User: The target is a lysozyme from Enterobacteriaceae, possibly a single domain of it: MLNVERRLAACAPVEMPPRVYDALVSFTFNVGAGAACRSTLVSFIKRKQWPQACGQLTRWVYVNGVKNAGLENRRVREKAWCMKGLP

The starting design is a nanobody: QVQLQESGGGTVQPGGSLKLSCSAAPEIADSIRTVGWFRQAPGQEREFVAGIYRFLAHTYYADSVKGRFTISRDNAMNAVYLQMNSVKAEDTAVYYCAAARRYGNYNRPEDYDYWGQGTQVTVSS

This is the structural model for those sequences.
């Protein structure tokens, strides 16, 4: 079990669709568990609001207030995978 | 039935190159979160070679192959490759593909749920 998975189990102790989990792990690995656990994205996860949680991914595209193309591309891929996992 | 299948093994000269492939059966492909390559030479224990997680940017390598081998995957994680460059005699082994349904410790064989049957790589003059 990855360290980010242990951190997520503590702050978001909910069962979620497998592809939502994969996107969340990738997001958390990238931004850090502290930032992820405090995010609006994870607040939606805790309420099992999967579409809203997946939608939050594309908000996380800035480095020091400037949009980053690499992050934007990563978030688009994560969101696409997340959305494919919805009921 | 075969859930993981390696291909691309064979004989190669020292300093040469070889590319191994690992294919997952369609019924398990979407569940795979970790893929690893392991190898076993006669009289040796199985050792980790390279690993990759779904969506994570990093690839992982044993010190003995860093800079010479590259692990990669297709976009759907249906196939994983091991590009072997600058091969040495000590790379001679049976190479195994392994896959796990969880994000496990990439270098522990016991963390893997599926194993291929292995493909022989022989480095000889």
């Amino acid at each position: 079990m990855l360290n980010v998975e242990r951190r997520l189990a503590a702050c978001a102790p909910v069962e979620m669709p497998p592809r939502v989990y994969d996107a969340l792990v990738s997001f958390t690995f990238n931004v850090g568990a502290g930032a992820a656990c405090r995010s609006t994205l994870v607040s939606f996860i805790k309420r099992k609001q999967w579409p809203q949680a997946c939608g939050q991914l594309t908000r996380w595209v800035y480095v020091n207030g400037v949009k980053n193309a690499g992050l934007e591309n990563r978030r688009v891929r994560e969101k696409a995978w997340c959305m494919k996992g919805l009921p | 039935q075969v859930q993981l299948q390696e291909s691309g093994g064979g004989t190669v000269q020292p300093g040469g190159s070889l590319k191994l492939s690992c294919s997952a059966a369609p019924e398990i492909a979407d569940s795979i979160r970790t893929v690893g390559w392991f190898r076993q030479a006669p009289g040796q224990e199985r050792e980790f070679v390279a690993g990759i997680y779904r969506f994570l940017a990093h690839t992982y390598y044993a010190d003995s192959v860093k800079g010479r081998f590259t692990i990669s995957r297709d976009n759907a994680m249906n196939a994983v490759y091991l590009q072997m460059n600058s091969v040495k005699a000590e790379d001679t082994a049976v190479y195994y593909c392994a896959a796990a349904r969880r994000y496990g410790n990439y270098n522990r064989p016991e963390d893997y749920d599926y194993w291929g049957q292995g493909t022989q790589v022989t480095v000889s003059s």

How does it sit on the target?

Reply: The structures and binding effects discussed here are all inferred by computation, not observed. Numbering is sequential along each chain rather than by an antibody scheme.

In the binder's CDR1, Asp30 forms a salt bridge with target Arg19, while Arg33 pairs with target Asp22 and hydrogen-bonds to the backbone of target Pro18. In CDR2, Arg54 also pairs with Asp22, Phe55 rests against it, and both touch target Trp81. Binder Tyr53 lies on target Leu2, and binder Leu56 and His58 on target Phe29. From CDR3, Tyr103 nestles against target Leu2, Glu5 and Val25 and hydrogen-bonds to Asp22.

User: The first design changes binder His58, on target Phe29, and Tyr106, which has no stable contact. After His58→Lys/Tyr106→Val, how well does this binder bind?

Reply: Better than before, the predictions suggest, so it becomes the incumbent. Lys58 still touches target Phe29, plausibly through its hydrocarbon stem, and binder Leu56 gains contact with target Val25. Neither mutation can be credited separately.

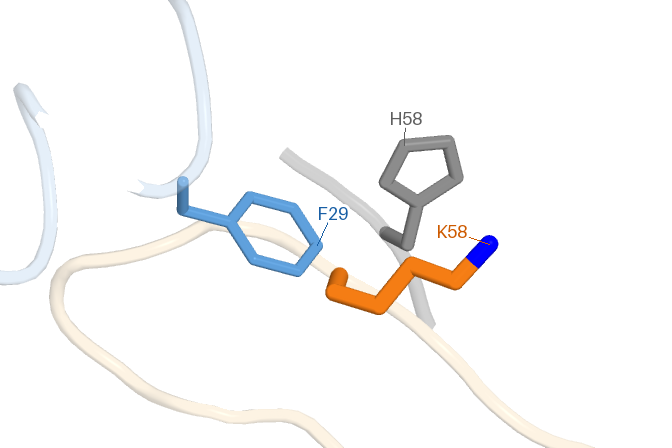
His58→Lys beside target Phe29, with the old side chain gray, the new one orange and the target blue. Each close-up shows one of several predicted models, with close polar atoms joined by dashes; the text follows the consensus of the predictions, so the two can differ.

User: Binder Arg33 and Tyr103 both engage target Asp22. I'm tempted to drop Arg33→Lys/Tyr103→Met from the panel. Would that mean missing a better binder?

Reply: No, drop it; predicted binding declines sharply, and no reliable bound arrangement emerges. Methionine lacks tyrosine's ring and hydroxyl, and lysine offers fewer hydrogen bonds than arginine, so either could be responsible.

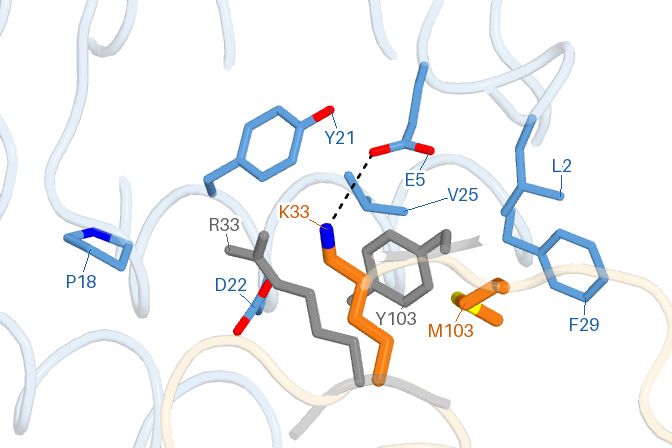
Tyr103→Met/Arg33→Lys among target residues including Leu2, Glu5, Pro18, Asp22 and Val25.

User: Binder Tyr53 and Tyr103 share target Leu2, while binder Phe55 touches target Asp22 and Trp81 and bonds through its backbone to Ser26. What's the binding verdict on Tyr53→His/Phe55→Val/Tyr103→Trp?

Reply: Unfavorable: much weaker predicted binding, with the binder's placement uncertain. Shrinking two aromatic side chains while enlarging another may spoil the fit.

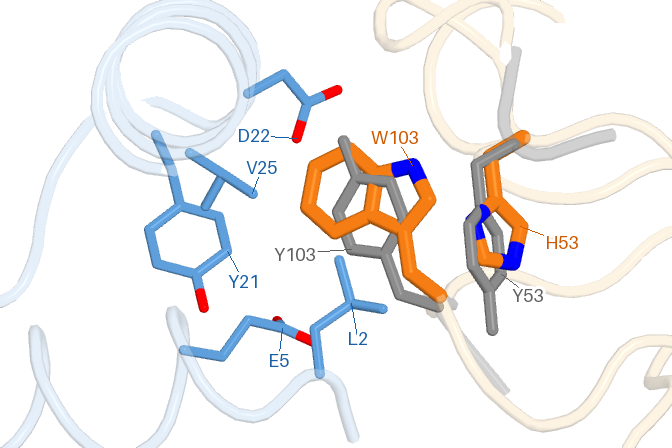
Tyr103→Trp/Tyr53→His with target Leu2, Glu5, Tyr21, Asp22 and Val25.

User: Binder Asn107, in CDR3, has no lasting contact with the target. Does Asn107→Arg weaken or strengthen the grip?

Reply: It strengthens the predicted grip and joins the incumbent. Arg107 makes no lasting contact either, so the contacts do not explain the gain.

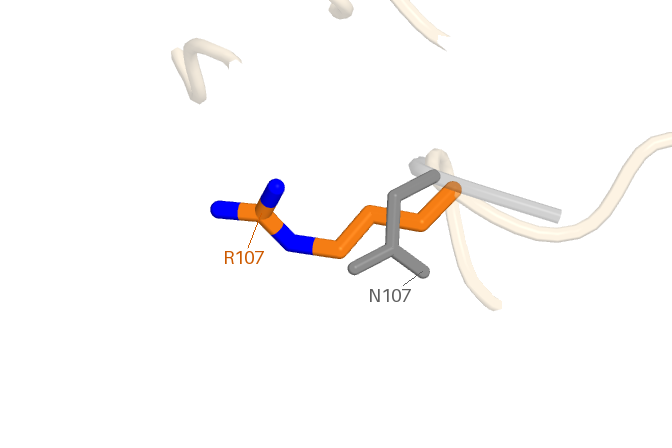
Asn107→Arg, with no target residue near enough to be drawn.

User: Back to binder Arg33 and its salt bridge with target Asp22. After Arg33→Lys alone, how well does this binder bind?

Reply: It is expected to bind less well, so arginine stays. Lys33 keeps the salt bridge, and binder Phe55 adds packing against target Ser26 and Glu78. Charge alone therefore seems insufficient; arginine's flat, branched tip may hold the carboxylate in a better geometry.

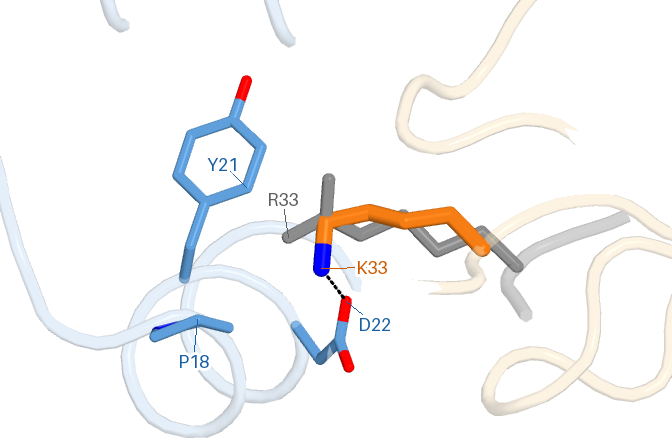
Arg33→Lys near target Pro18, Tyr21 and Asp22.

User: Arg33→Gln/Tyr53→Arg/Gly104→Ser changes the binder residues that respectively pair with target Asp22, lie on Leu2 and graze Met1. Would skipping it mean missing a better binder?

Reply: No, skip it; computed binding falls steeply, leaving no dependable pose. Glutamine cannot form a salt bridge, arginine brings charge beside a leucine, and serine may restrict the loop. Any of these could contribute.

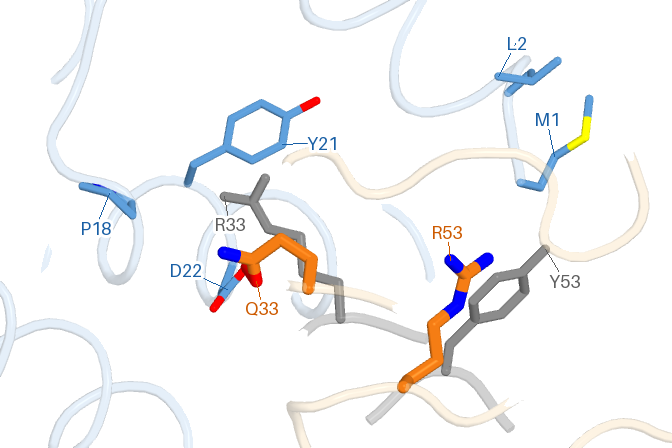
Arg33→Gln/Tyr53→Arg with target Met1, Leu2, Pro18, Tyr21 and Asp22.

User: In the incumbent, Asp30 pairs with target Arg19, Phe55 touches target Arg19, Asp22 and Trp81, and Leu56 covers target Val25, Ser26 and Phe29. What's the verdict on Asp30→Glu/Phe55→Tyr/Leu56→Ile?

Reply: Unfavorable: far weaker modelled binding. Glu30 only brushes target Arg19, and Ile56 trades target Val25 and Phe29 for Met1. Tyr55 lies against target Ser26, Glu78 and Trp81 and hydrogen-bonds to the backbone of Arg77 and Glu78. Binder Tyr103 gains contacts too, but these additions apparently cannot repay the lost salt bridge and hydrophobic packing. Even conservative mutations can rearrange an interface.

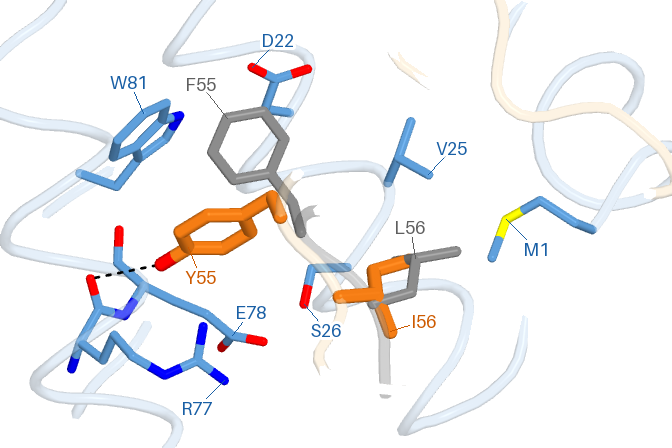
Phe55→Tyr/Leu56→Ile among target residues including Met1, Ser26, Arg77, Glu78 and Trp81.

User: Binder Asp30 holds target Arg19, Tyr53 meets target Leu2, and Tyr103 bonds to target Asp22. Does Asp30→His/Tyr53→Phe/Tyr103→Ser weaken or strengthen the grip?

Reply: It greatly weakens the predicted grip, and the binder cannot be placed with confidence. Losing the charge at 30 or the ring at 103 seems a likelier cause than losing the hydroxyl at 53.

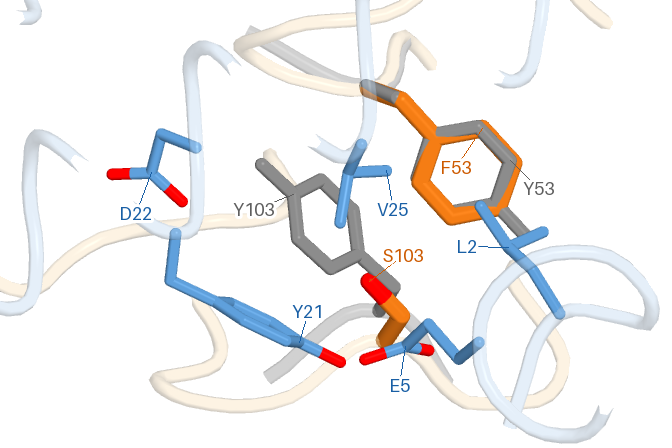
Tyr103→Ser/Tyr53→Phe laid onto the earlier design's pose, with target Leu2, Glu5, Tyr21, Asp22 and Val25.

User: The incumbent's Tyr103 touches target Leu2, Glu5, Tyr21 and Val25, hydrogen-bonds to Asp22 and pairs backbones with Met1. After Tyr103→Leu, how well does it bind?

Reply: Far less well, by prediction, with no trustworthy pose. This mutation isolates the position, and hydrophobicity alone appears inadequate there. The site probably needs the flat ring, the hydroxyl or both.

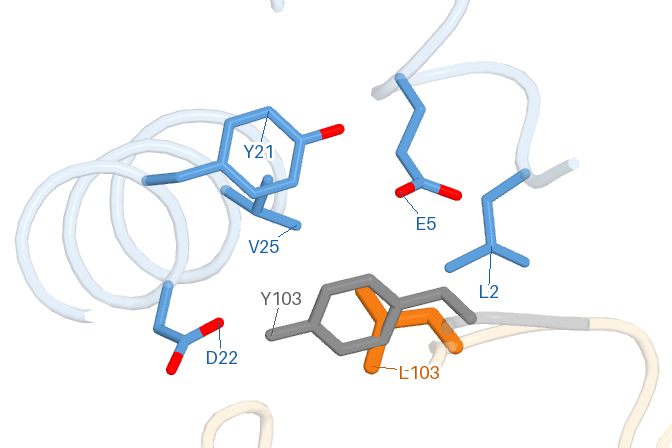
Tyr103→Leu with target Leu2, Glu5, Tyr21, Asp22 and Val25.

User: Binder Phe55 sits among target Arg19, Asp22 and Trp81, while binder Ala57 and Pro109 lack stable contacts. If I drop Phe55→His/Ala57→Asp/Pro109→Glu, do I miss a better binder?

Reply: Yes, keep it; it is predicted to bind better and becomes the incumbent. His55 retains the packing on target Asp22 and Trp81 and the backbone bond to Ser26, and adds a hydrogen bond to Asp22. Asp57 just grazes target Arg77, and Glu109 has no consistent partner. A polar ring plausibly suits a spot between a carboxylate and a tryptophan, though the other mutations may share the credit.

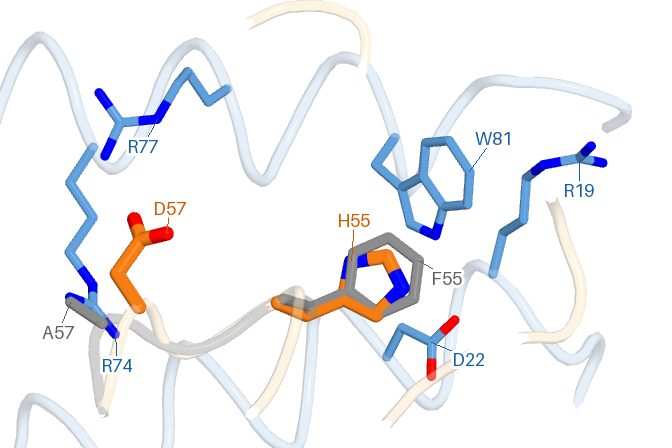
Phe55→His/Ala57→Asp with target Arg19, Asp22, Arg74, Arg77 and Trp81.

User: Binder Arg33 still pairs with target Asp22, and Leu56 covers target Val25, Ser26 and Phe29. What's the verdict on Arg33→Gln/Leu56→Val?

Reply: Unfavorable: much weaker computed binding, without a credible bound structure. Glutamine removes the charge, and the shorter valine may fall short of the hydrophobic patch.

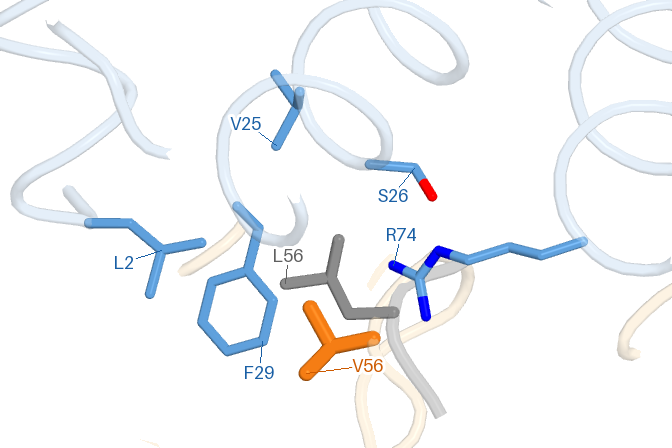
Leu56→Val laid onto the earlier design's pose, with target Leu2, Val25, Ser26, Phe29 and Arg74.

User: Binder Arg54 now only skims target Trp81, while His55 rests on it and bonds to target Asp22. Does Arg54→Trp/His55→Phe weaken or strengthen the grip?

Reply: It weakens the modelled grip severely. Trp54 finds no stable contact, and Phe55 keeps the packing but loses the hydrogen bonds to target Asp22 and Ser26. Those losses may matter, as may exchanging a positive charge for unused bulk.

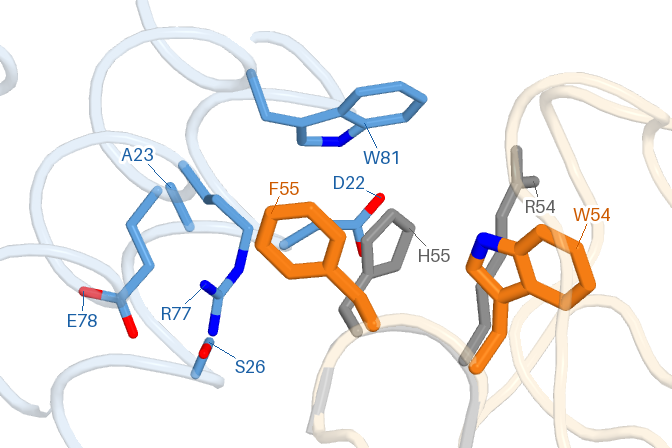
His55→Phe/Arg54→Trp among target residues including Asp22, Ser26 and Trp81.

User: Ile28→Ser/Arg54→Gly/His55→Phe changes the same pair by target Trp81, plus binder Ile28, which has no regular contact. How well does this design bind?

Reply: It is predicted to bind less well than the incumbent. Ser28 and Gly54 make no steady contacts. Phe55 spreads over target Asp22, Ala23, Ser26, Glu78 and Trp81 without histidine's hydrogen bonds, and binder Leu56 leaves target Phe29. Broader packing seemingly fails to make up for what is lost.

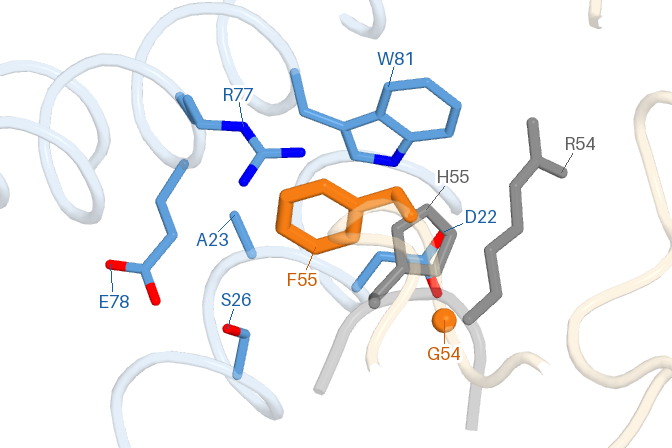
His55→Phe/Arg54→Gly with target Asp22, Ala23, Ser26, Arg77, Glu78 and Trp81.

User: Binder Tyr53 and Tyr103 both lean on target Leu2, and Tyr103 bonds to Asp22. Would leaving out Tyr53→Ile/Tyr103→His cost me a better binder?

Reply: No, leave it out; expected binding drops sharply, and the pose is unresolved. Histidine may be too short to span tyrosine's contacts, and losing the ring at 53 could add to the damage.

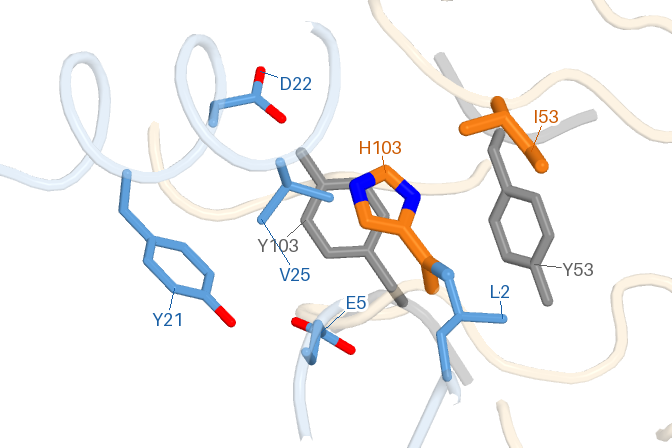
Tyr103→His/Tyr53→Ile with target Leu2, Glu5, Tyr21, Asp22 and Val25.

User: Binder Asp30 pairs with target Arg19 and touches Trp81. Binder Lys58 rests on target Phe29, while Arg108 has no stable partner. What's the verdict on Asp30→Ser/Lys58→Ile/Arg108→Asp?

Reply: Unfavorable: far weaker predicted binding, with no convincing placement. Removing the salt bridge is a plausible cause, but branching at 58 or reversing the charge at 108 could also hurt.

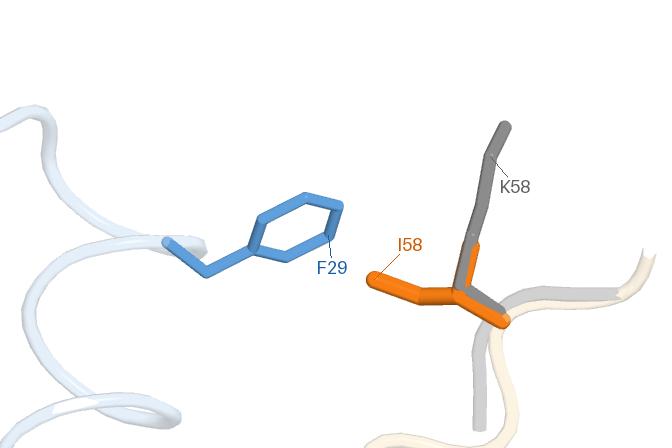
Lys58→Ile laid onto the earlier design's pose, beside target Phe29.

User: Binder His55 bonds to target Asp22, Lys58 meets target Phe29, and Ile28 has no lasting contact. Does Ile28→Ser/His55→Phe/Lys58→Gly weaken or strengthen the grip?

Reply: It greatly weakens the computed grip. Phe55 touches target Asp22, Ser26, Glu78 and Trp81 without hydrogen-bonding. Neither Gly58 nor binder Leu56 holds target Phe29, and binder Tyr53 leaves target Leu2, although Arg33 regains its bond to target Pro18's backbone. A side chain at 58 may help seat CDR2, but its effect is not isolated.

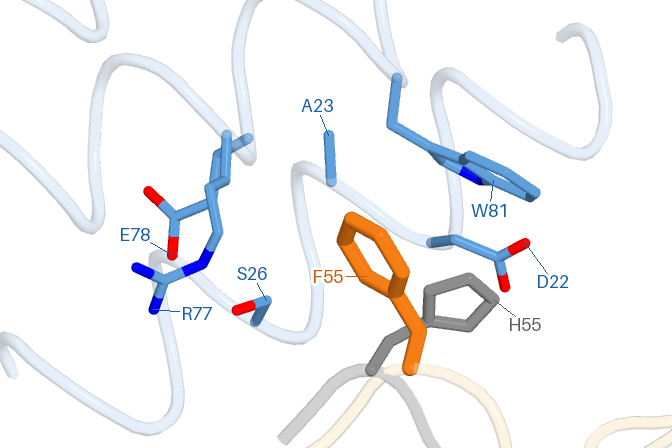
His55→Phe with target Asp22, Ala23, Ser26, Arg77, Glu78 and Trp81.

User: Which design is best overall?

Reply: The one carrying His58→Lys/Tyr106→Val, Asn107→Arg and Phe55→His/Ala57→Asp/Pro109→Glu. It is predicted to bind far better than the start, with a confidently modelled interface, although its framework Arg73 sits near the like-charged target Arg77.

Its sequence is: QVQLQESGGGTVQPGGSLKLSCSAAPEIADSIRTVGWFRQAPGQEREFVAGIYRHLDKTYYADSVKGRFTISRDNAMNAVYLQMNSVKAEDTAVYYCAAARRYGNVRREEDYDYWGQGTQVTVSS

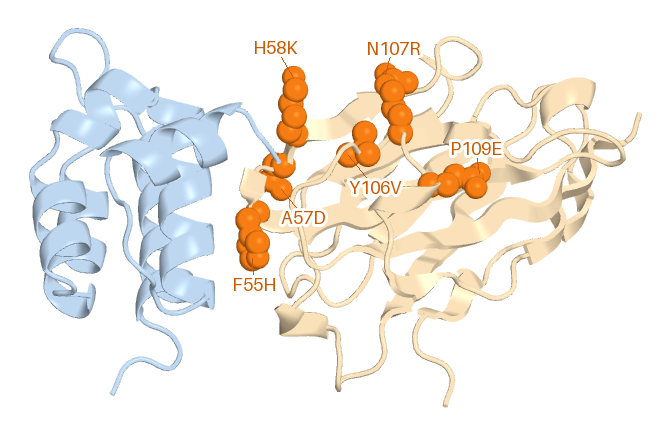
The whole final complex, with the target pale blue, the binder pale orange and side chains that differ from the start as orange spheres.

User: What does this target want from a binder?

Reply: The predictions favor surrounding target Asp22 with arginine at binder position 33, histidine at 55 and tyrosine at 103. Single mutations support Arg33 and Tyr103, whereas His55 is supported only in combinations. Around that center, they favor aspartate at 30 for target Arg19, tyrosine at 53 for target Leu2, and leucine at 56 with lysine at 58 over target Phe29, though none of these is tested alone. Arginine at 107 helps without an evident contact.

They disfavor replacing Tyr103, exchanging Arg33 even for lysine, and combinations that replace Arg54, return phenylalanine to 55 or uncover target Phe29. Extra contacts elsewhere do not appear to compensate for disturbing this arrangement.